The target is a YopX protein domain-containing protein from the bacterial order Flavobacteriales, and the binder is an antibody Fv with one heavy-chain and one light-chain variable domain. Everything here is computed: a structure prediction model supplies the poses, and its interface score, not a laboratory assay, decides how each mutant is labelled.

Target sequence: MTVHDLVGSYSIEGSNQEESSLPTYHGILTLSVDENNRIIAQWMIGEHQQNGTGFYKDQILVINFNYEGEDHTIYKGVAVYRCLNKDVLDGFWSEKHGNPLYLGSEYCERIQHSKILN

Starting design, the first baseline: VH: QVQLVQSGAEVKKPGASVKVSCRASGYSIDDYGMSWVRQAPGQGLEWMGWIFPILDYADYSQKLQGRVTMTTDTSTNTVYMELRTLQSDDTAVYYCARGGEFSGDESTDTAFDVWGQGTTVTVSS VL: DVVMTQSPLSLPVTLGQPASISCRSSQSVLFGPGHLQLNWFQQGPGQSPRRLIYKASNRSSGVPDRFSGSGSGTDFTLKISRVEAEDVGVYYCMQLLYLPYTFGGGTKVEIK

This is the structural model for those sequences.
Amino acid sequence: MTVHDLVGSYSIEGSNQEESSLPTYHGILTLSVDENNRIIAQWMIGEHQQNGTGFYKDQILVINFNYEGEDHTIYKGVAVYRCLNKDVLDGFWSEKHGNPLYLGSEYCERIQHSKILN
Amino acid sequence: QVQLVQSGAEVKKPGASVKVSCRASGYSIDDYGMSWVRQAPGQGLEWMGWIFPILDYADYSQKLQGRVTMTTDTSTNTVYMELRTLQSDDTAVYYCARGGEFSGDESTDTAFDVWGQGTTVTVSS
Amino acid sequence: DVVMTQSPLSLPVTLGQPASISCRSSQSVLFGPGHLQLNWFQQGPGQSPRRLIYKASNRSSGVPDRFSGSGSGTDFTLKISRVEAEDVGVYYCMQLLYLPYTFGGGTKVEIK
Repeated sequence: MTVHDLVGSYSIEGSNQEESSLPTYHGILTLSVDENNRIIAQWMIGEHQQNGTGFYKDQILVINFNYEGEDHTIYKGVAVYRCLNKDVLDGFWSEKHGNPLYLGSEYCERIQHSKILN
Repeated sequence: QVQLVQSGAEVKKPGASVKVSCRASGYSIDDYGMSWVRQAPGQGLEWMGWIFPILDYADYSQKLQGRVTMTTDTSTNTVYMELRTLQSDDTAVYYCARGGEFSGDESTDTAFDVWGQGTTVTVSS
Repeated sequence: DVVMTQSPLSLPVTLGQPASISCRSSQSVLFGPGHLQLNWFQQGPGQSPRRLIYKASNRSSGVPDRFSGSGSGTDFTLKISRVEAEDVGVYYCMQLLYLPYTFGGGTKVEIK
């Protein structure tokens, strides 16, 4: 499996950096590949968006993400996914300003009927 | 000017289905999400689910899972919501509301910024 | 589900005077430490809701600057600095982080 096999959009079910994994948030992760075979990621979580760049090797997808908060501060973190296959990503994440005792989670499934090609 | 125009009022019997349309103008439905929200008489607002037309992907509130389907017709710039197996407590005004921009950046501020005029659905036995 | 609790339920006000509406969520609506996922709406009689405030404190386009929102974590406030006749209606807060998205029970603003 190559980095190009990961291109597309995925539904997300995830949890914040908290002791409980409930409630869960939902969203969409869209992956593309740049001219240097790096991953470009866009999330829409609770109708909010964030962006990231990363890489894929040996079934592990690593994405550095960021977003701008209400005070225009740039918030940063990392997400790591085990790519179980082309269609299923099982991951966790941590953000610098989140609770360091816990990891967020994100379970992603490919959207098969997308109008977006690859 | 962005507008959402919904289909007209419906009267249904218990067990029937209703399909409400929401036609967008001033923008393409492929660029934004769309939510449906209902309001029972004299009650507050209840979110039903969302659809992202460019993805042909919808997610529904767990309360309505299995009874609701949202679909699109890009050629008419229209989103549909179908609610099946209607009961009397499904009597409500049903609204469509625009969601966030699908490939926008963090400056996007469109979530629930534009609402349809509402469609009254009455379920009576 | 995240419960959104508004107070007061009914708010009679005098024209030209300030009004304040409270909204409390049963869980933080902060996505990470950066974004508050809270909107405010006004619904006039027989009308669709209209968005007033998004992300807790940002006014929507066309909303007069007499409306302001504030808050953090679980406690939020909508203020109207000088109430006008067109401000009557029911006001709702809404959280947009956890599915299902949930609204407060509403606050009915009336002119005395």

Residues are numbered sequentially along each chain, not by an antibody scheme.

The site on the target is mostly strands, with a few loops at its edge. One side is greasy, with Ile28, Met44, Ile111 and Ile116, and has Lys115 beside it. The middle holds Glu47, His48 and Glu70, and the far side is rich in aromatics: Tyr25, Tyr67, Tyr75 and Trp93. In the starting model, the heavy-chain covers the greasy side with Phe52, Leu55 and Tyr57, while Asp30 pairs with target Lys115. The light-chain covers the aromatic side and reaches the two glutamates.

## Light-chain Tyr101Asp

Q: Tyr101 sits in the third light-chain CDR loop. Classify the effect of Tyr101Asp on interface affinity: enhancing, neutral, or detrimental?

A: Detrimental, by prediction, so the baseline stands. Tyr101 packs on target Gly46 and Glu47, whereas Asp101 makes no steady contact with the target. The likely reason is that a small acid gives up the aromatic surface and brings negative charge towards Glu47.

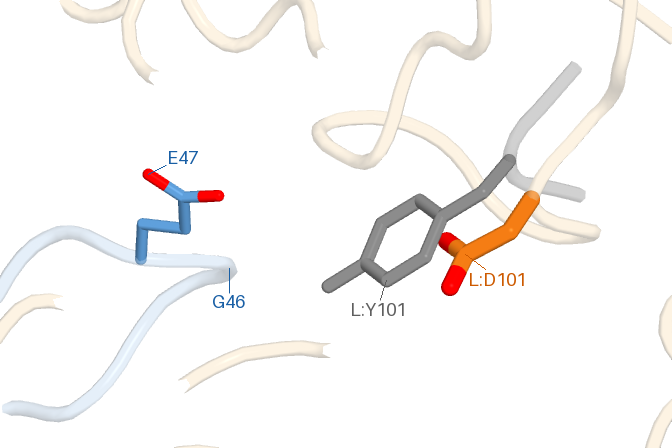
Light-chain Tyr101Asp beside target Gly46 and Glu47, with the old side chain in gray, the new one in orange and the target's residues in blue. Dashes in these pictures mark polar contacts in a single prediction; the text counts only contacts that most of the models share.

## Light-chain Lys55Arg

Q: Lys55 lies in the second light-chain CDR loop. Lys55Arg: keep or toss, binding-wise?

A: Keep; predicted binding improves, and Arg55 joins the baseline. Lys55 packs on target His48 and Glu70. Arg55 packs on Glu47 and Glu70, and forms a salt bridge with Glu70. Both side chains are positive, so the gain probably reflects arginine's larger charged group engaging the acid more fully.

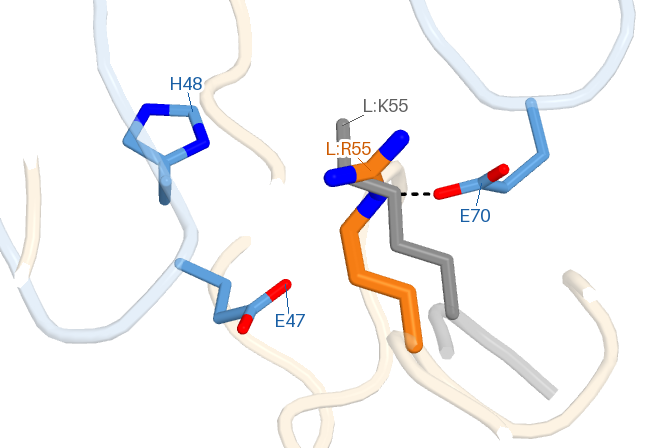
Light-chain Lys55Arg near target Glu47, His48 and Glu70.

## Heavy-chain Asp105Gln with light-chain Gly32Gln, Leu97Tyr and Leu99Lys

Q: Here one substitution falls in the third heavy-chain CDR loop and three fall in light-chain loops. Should this mutant be labelled gain, loss, or neutral with respect to binding?

A: Neutral, as modelled, and none of the four is carried forward. Gln105 is as marginal as Asp105 was. Gln32 gives up a backbone hydrogen bond to target Asn16 but hydrogen-bonds to His48 and Gln50. Tyr97 keeps Tyr25 and adds Ile45, and Lys99 still packs on His26. Meanwhile the unchanged Arg55 loses its packing on Glu47. Gains and losses may offset each other, but the set cannot be separated.

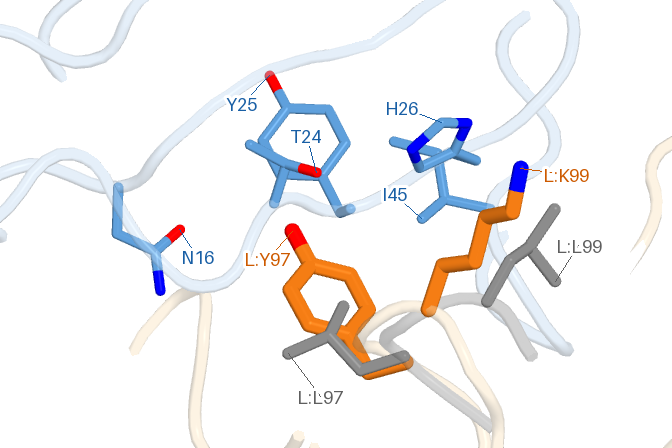
Light-chain Leu97Tyr and Leu99Lys near target Asn16, Thr24, Tyr25, His26 and Ile45.

## Heavy-chain Asp109Glu

Q: Asp109 is in the third heavy-chain CDR loop. Is Asp109Glu likely to be harmful to binding?

A: No, it is likely neutral, and the baseline keeps Asp109. Either residue only grazes target Glu47. The substitution preserves the charge and adds little length, which fits the lack of a predicted effect.

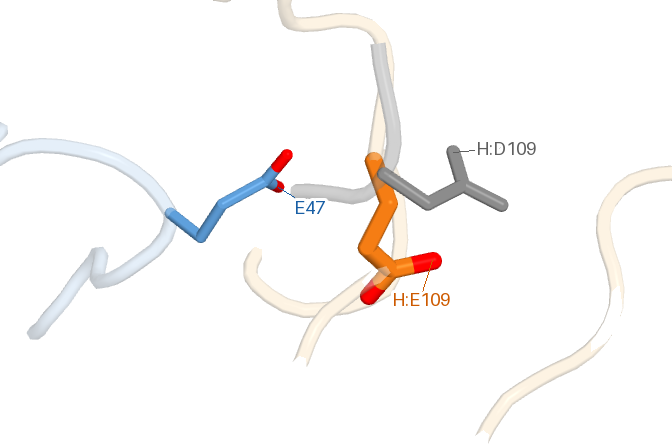
Heavy-chain Asp109Glu near target Glu47.

## Heavy-chain Leu55Thr with light-chain Leu30Met, Tyr54Phe and Tyr101Pro

Q: Leu55 is in the second heavy-chain CDR loop; the light-chain substitutions fall in two CDR loops and, at Tyr54, the framework. Is this mutant going to bind the target worse?

A: Yes, worse, according to the model, so all four are dropped. Leu55 packs on target Ser9, Ile28 and Ile111, while Thr55 keeps only Ile111. Met30 loses a backbone hydrogen bond to Asn16, Pro101 makes no steady contact, and Phe54 stays marginal, as Tyr54 was. A smaller, more polar residue on the greasy side plausibly contributes, though the blame cannot be divided.

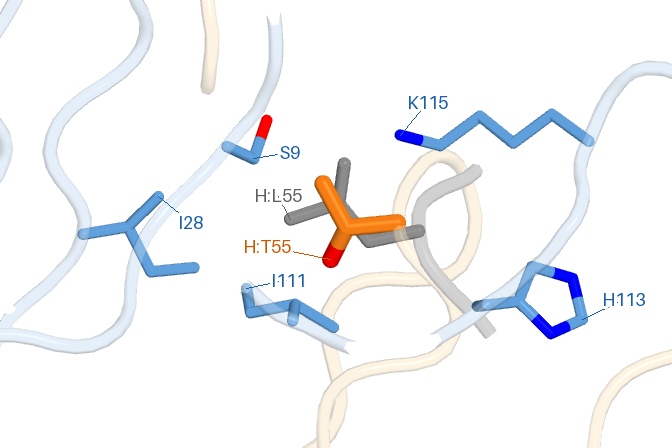
Heavy-chain Leu55Thr near target Ser9, Ile28, Ile111, His113 and Lys115.

## Heavy-chain Gly104Thr, Asp105Glu and Glu106Arg with light-chain Arg55Thr

Q: Three neighbours in the third heavy-chain CDR loop change along with light-chain Arg55. Is the effect on interface affinity enhancing, neutral, or detrimental?

A: Detrimental, by prediction, and the baseline is unchanged. The heavy-chain loop actually gains backbone hydrogen bonds, from Thr104 to target Gln42 and Gln49 and from Glu105 to Asn51, while Arg106 finds no steady partner. Thr55 hydrogen-bonds to Glu70 but cannot form the salt bridge. Losing that charge pairing may outweigh the new bonds, although four changes came together.

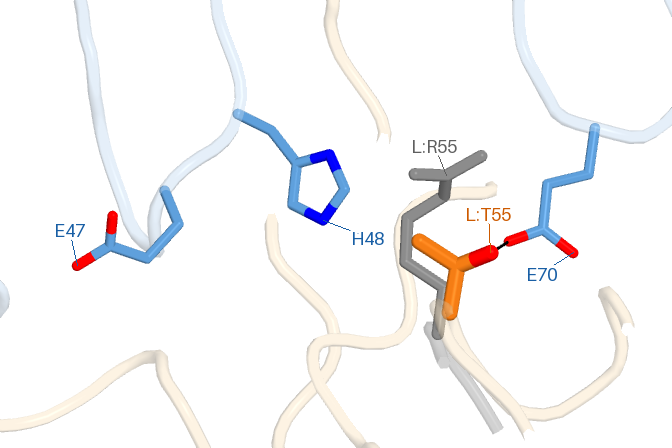
Light-chain Arg55Thr near target Glu47, His48 and Glu70.

## Heavy-chain Ser107Pro with light-chain Gly34Glu, Arg55Gln and Leu97Glu

Q: This mutant changes one heavy-chain loop residue and one residue in each light-chain CDR loop. Keep or toss, binding-wise?

A: Toss; predicted binding worsens by a large margin. The model cannot place this mutant reliably, so its new contacts cannot be read. In the baseline, Gly34 lies close to target Glu70, Leu97 packs on Tyr25, and Arg55 pairs with Glu70. Adding two acids and removing a positive charge near an acidic residue is a plausible cause, but no single substitution can be singled out.

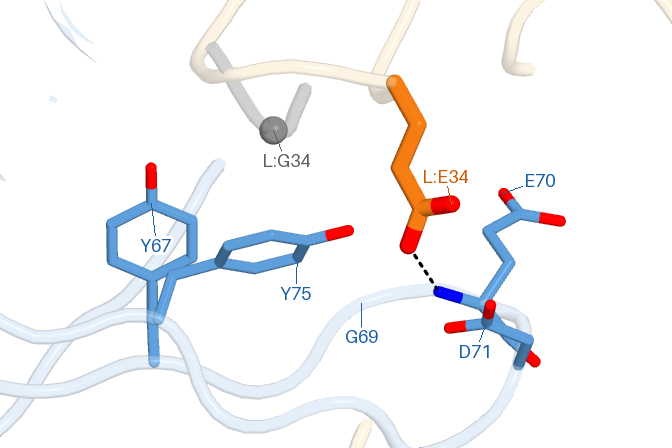
Light-chain Gly34Glu near target Tyr67, Gly69, Glu70, Asp71 and Tyr75.

## Heavy-chain Leu55Tyr with light-chain Pro33Phe, Gln37Tyr and Leu96Ile

Q: Three of these substitutions bring in an aromatic ring, in the second heavy-chain and first light-chain CDR loops; the fourth is in the third light-chain loop. Is the mutant a gain, a loss, or neutral with respect to binding?

A: Gain, as predicted, and all four enter the baseline. Tyr55 packs on target Ile28 and Ile116. Phe33 keeps Tyr75, Glu95 and His97, adding Gln17 and Gly98. Tyr37 packs on Gly46 and His48, and its side chain hydrogen-bonds to the backbone of Ile45. Ile96 moves from Glu47 to Gly46. Added aromatic surface probably helps, but the credit belongs to the group.

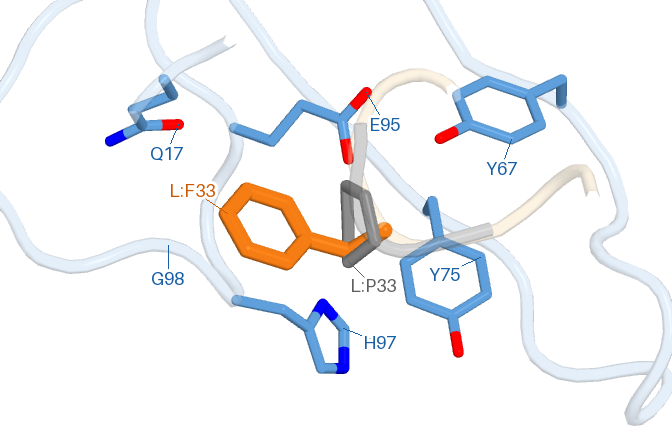
Light-chain Pro33Phe near target Gln17, Tyr67, Tyr75, Glu95, His97 and Gly98.

## Heavy-chain Ser103Asn

Q: Ser103 sits in the third heavy-chain CDR loop. Is Ser103Asn likely to be harmful to binding?

A: No, it is likely neutral, and Ser103 stays in the baseline. Ser103 makes backbone hydrogen bonds to target Gln42 and Gln49. Asn103 keeps the one to Gln49 and reaches Gln42 with its side chain instead. One polar residue replaces another with the same partners, which fits the unchanged prediction.

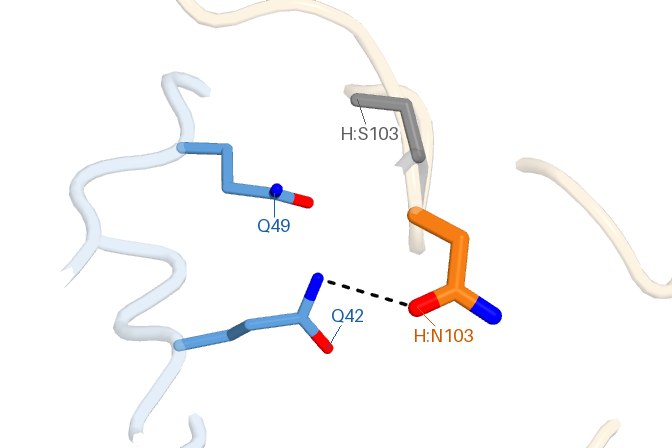
Heavy-chain Ser103Asn near target Gln42 and Gln49.

## Light-chain Tyr101Asn

Q: Tyr101 changes again, this time to an uncharged residue. Is the Tyr101Asn mutant going to bind the target worse?

A: Yes, worse, the model expects, and Tyr101 is retained. In this baseline Tyr101 both hydrogen-bonds to and packs on target Glu47, while Asn101 hardly meets it. Since Asn carries no charge, the loss of aromatic bulk seems to matter here even without repulsion.

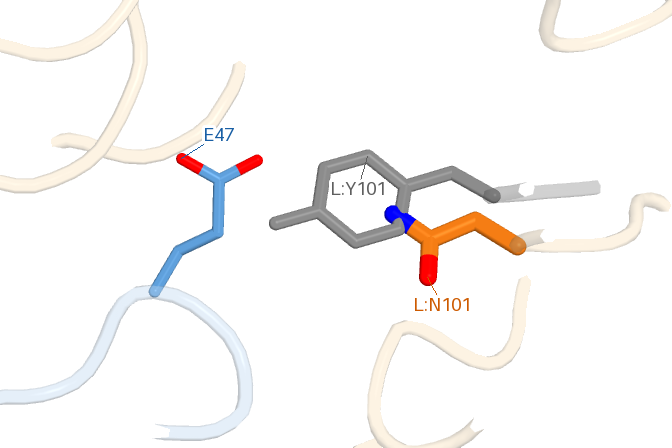
Light-chain Tyr101Asn near target Glu47.

## Heavy-chain Glu101Gln with light-chain Phe33Val, His35Met and Arg55Tyr

Q: Two neighbours in the first light-chain CDR loop change together with Arg55 and a heavy-chain loop acid. Classify the effect on interface affinity: enhancing, neutral, or detrimental?

A: Detrimental, by prediction, so nothing is carried forward. Val33 no longer packs on target Gln17 or Gly98. Met35 loses hydrogen bonds to Gln50 and to the backbone of Glu68. Tyr55 packs on His48 but has no salt bridge to Glu70. Gln101 is as peripheral as Glu101. Lost polar and charged partners are a likely cause, shared among the substitutions.

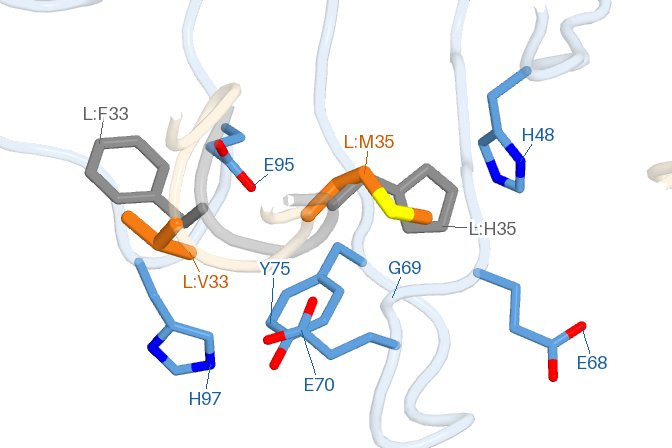
Light-chain Phe33Val and His35Met near target His48, Glu68, Gly69, Glu70, Tyr75, Glu95 and His97.

## Heavy-chain Tyr55Leu and Phe112Met with light-chain Arg55Lys and Tyr98Phe

Q: Position 55 changes in both chains, along with one residue in each third CDR loop. Keep or toss, binding-wise?

A: Toss; predicted binding worsens. Heavy-chain Leu55 still covers the greasy side, packing on target Ser9, Ile28 and Ile111. Phe98 keeps Tyr98's packing on Pro23, Thr24 and Tyr25, and Met112 stays marginal. Light-chain Lys55 touches His48 and Glu70 without the salt bridge. That loss is the clearest suspect, though this mutant alone cannot prove it.

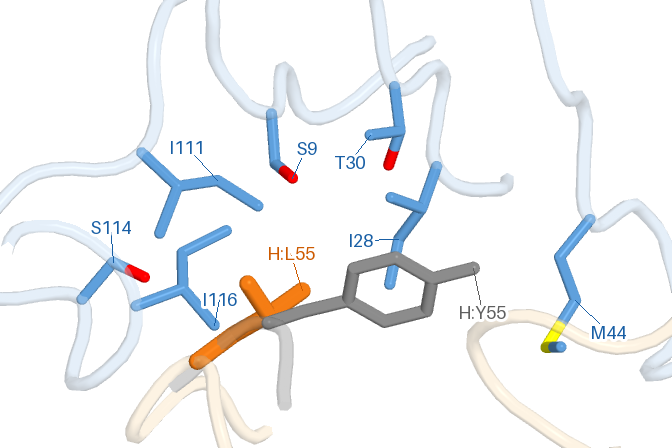
Heavy-chain Tyr55Leu near target Ser9, Ile28, Thr30, Met44, Ile111, Ser114 and Ile116.

## Light-chain Arg55Lys

Q: Now the light-chain substitution stands alone. Is Arg55Lys a gain, a loss, or neutral with respect to binding?

A: Loss, by prediction, and Arg55 remains. Lys55 packs on target His48 but no longer engages Glu70. Because the positive charge is kept, charge alone does not seem to be enough; arginine's larger group appears better suited to this acid.

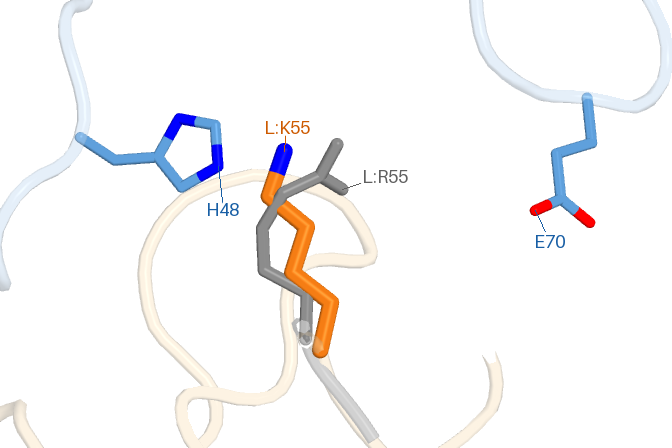
Light-chain Arg55Lys near target His48 and Glu70.

## Heavy-chain Tyr55Leu and Phe102Tyr with light-chain Gly32Tyr and Ile96Leu

Q: Heavy-chain Tyr55Leu returns with three new companions, all in CDR loops. Is this mutant likely to be harmful to binding?

A: No, it is likely neutral, and the baseline stays as it is. Leu55 again packs on target Ser9, Ile28 and Ile111. Tyr102 hydrogen-bonds to Ser9 but no longer packs on Thr30 and Gln42. Tyr32 gains broad contact with Gln17, Trp93, His97 and Gly98, and Leu96 packs on Gly46 and Glu47. Heavy-chain Ser103 loses its backbone hydrogen bonds, which may offset those gains.

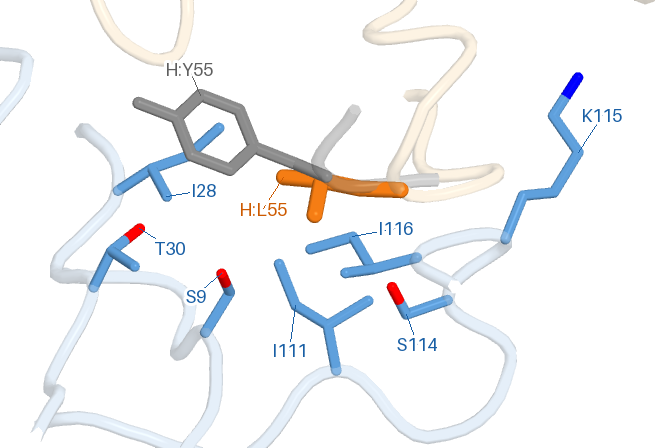
Heavy-chain Tyr55Leu near target Ser9, Ile28, Thr30, Ile111, Ser114, Lys115 and Ile116.

## Light-chain Leu99His

Q: Leu99 lies in the third light-chain CDR loop. Is the Leu99His mutant going to bind the target worse?

A: No, better, the model predicts, and His99 joins the baseline. Leu99 only packs on target His26. His99 keeps that packing, adds a hydrogen bond to His26, and pairs backbone to backbone with Thr24. An aromatic side chain that is also polar plausibly suits a histidine partner better than a purely greasy one.

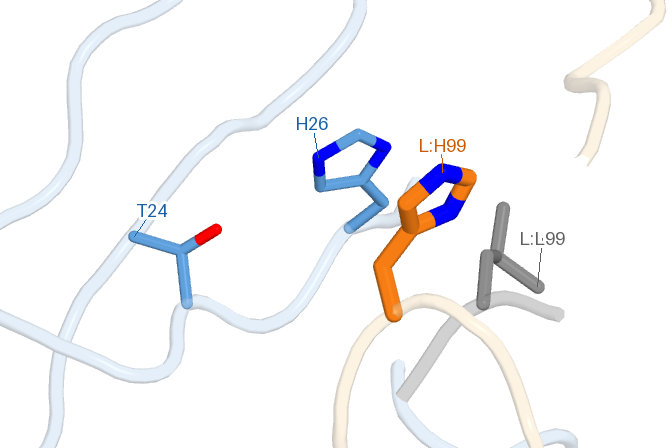
Light-chain Leu99His near target Thr24 and His26.

## The best design and what this target wants

The Leu99His mutant is the overall best, predicted to be far better than the start. It carries heavy-chain Leu55Tyr and light-chain Pro33Phe, Gln37Tyr, Lys55Arg, Leu96Ile and Leu99His.

Final design: VH: QVQLVQSGAEVKKPGASVKVSCRASGYSIDDYGMSWVRQAPGQGLEWMGWIFPIYDYADYSQKLQGRVTMTTDTSTNTVYMELRTLQSDDTAVYYCARGGEFSGDESTDTAFDVWGQGTTVTVSS VL: DVVMTQSPLSLPVTLGQPASISCRSSQSVLFGFGHLYLNWFQQGPGQSPRRLIYRASNRSSGVPDRFSGSGSGTDFTLKISRVEAEDVGVYYCMQILYHPYTFGGGTKVEIK

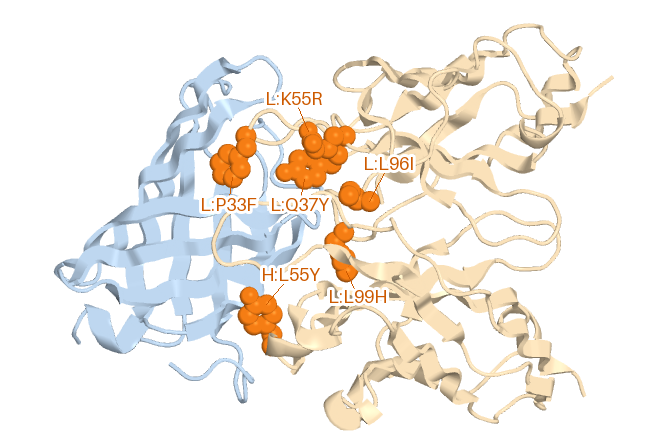
The whole final complex, with the target in pale blue, the binder in pale orange, and the side chains that differ from the start as orange spheres.

The predictions most clearly favor arginine at light-chain position 55, facing target Glu70. Lysine is worse in direct comparison, and threonine, glutamine and tyrosine appear only in losing groups. Light-chain position 101 favors tyrosine against Glu47: Asp and Asn each lose alone, and Pro loses in a group. At light-chain position 99, histidine beats leucine beside His26, while lysine is tolerated within a neutral group.

Other lessons are less certain. Heavy-chain position 55 seems to want a sizeable side chain over Ile28, either tyrosine or leucine, since threonine appears only in a losing group. Phenylalanine at light-chain position 33 arrives in a winning group, and valine there in a losing one. Heavy-chain positions 103 and 109 tolerate the similar residues tried.

What the predictions advise against is trading away the arginine, shrinking Tyr101, or, more tentatively, adding acids to the light-chain face near Glu47 and Glu70.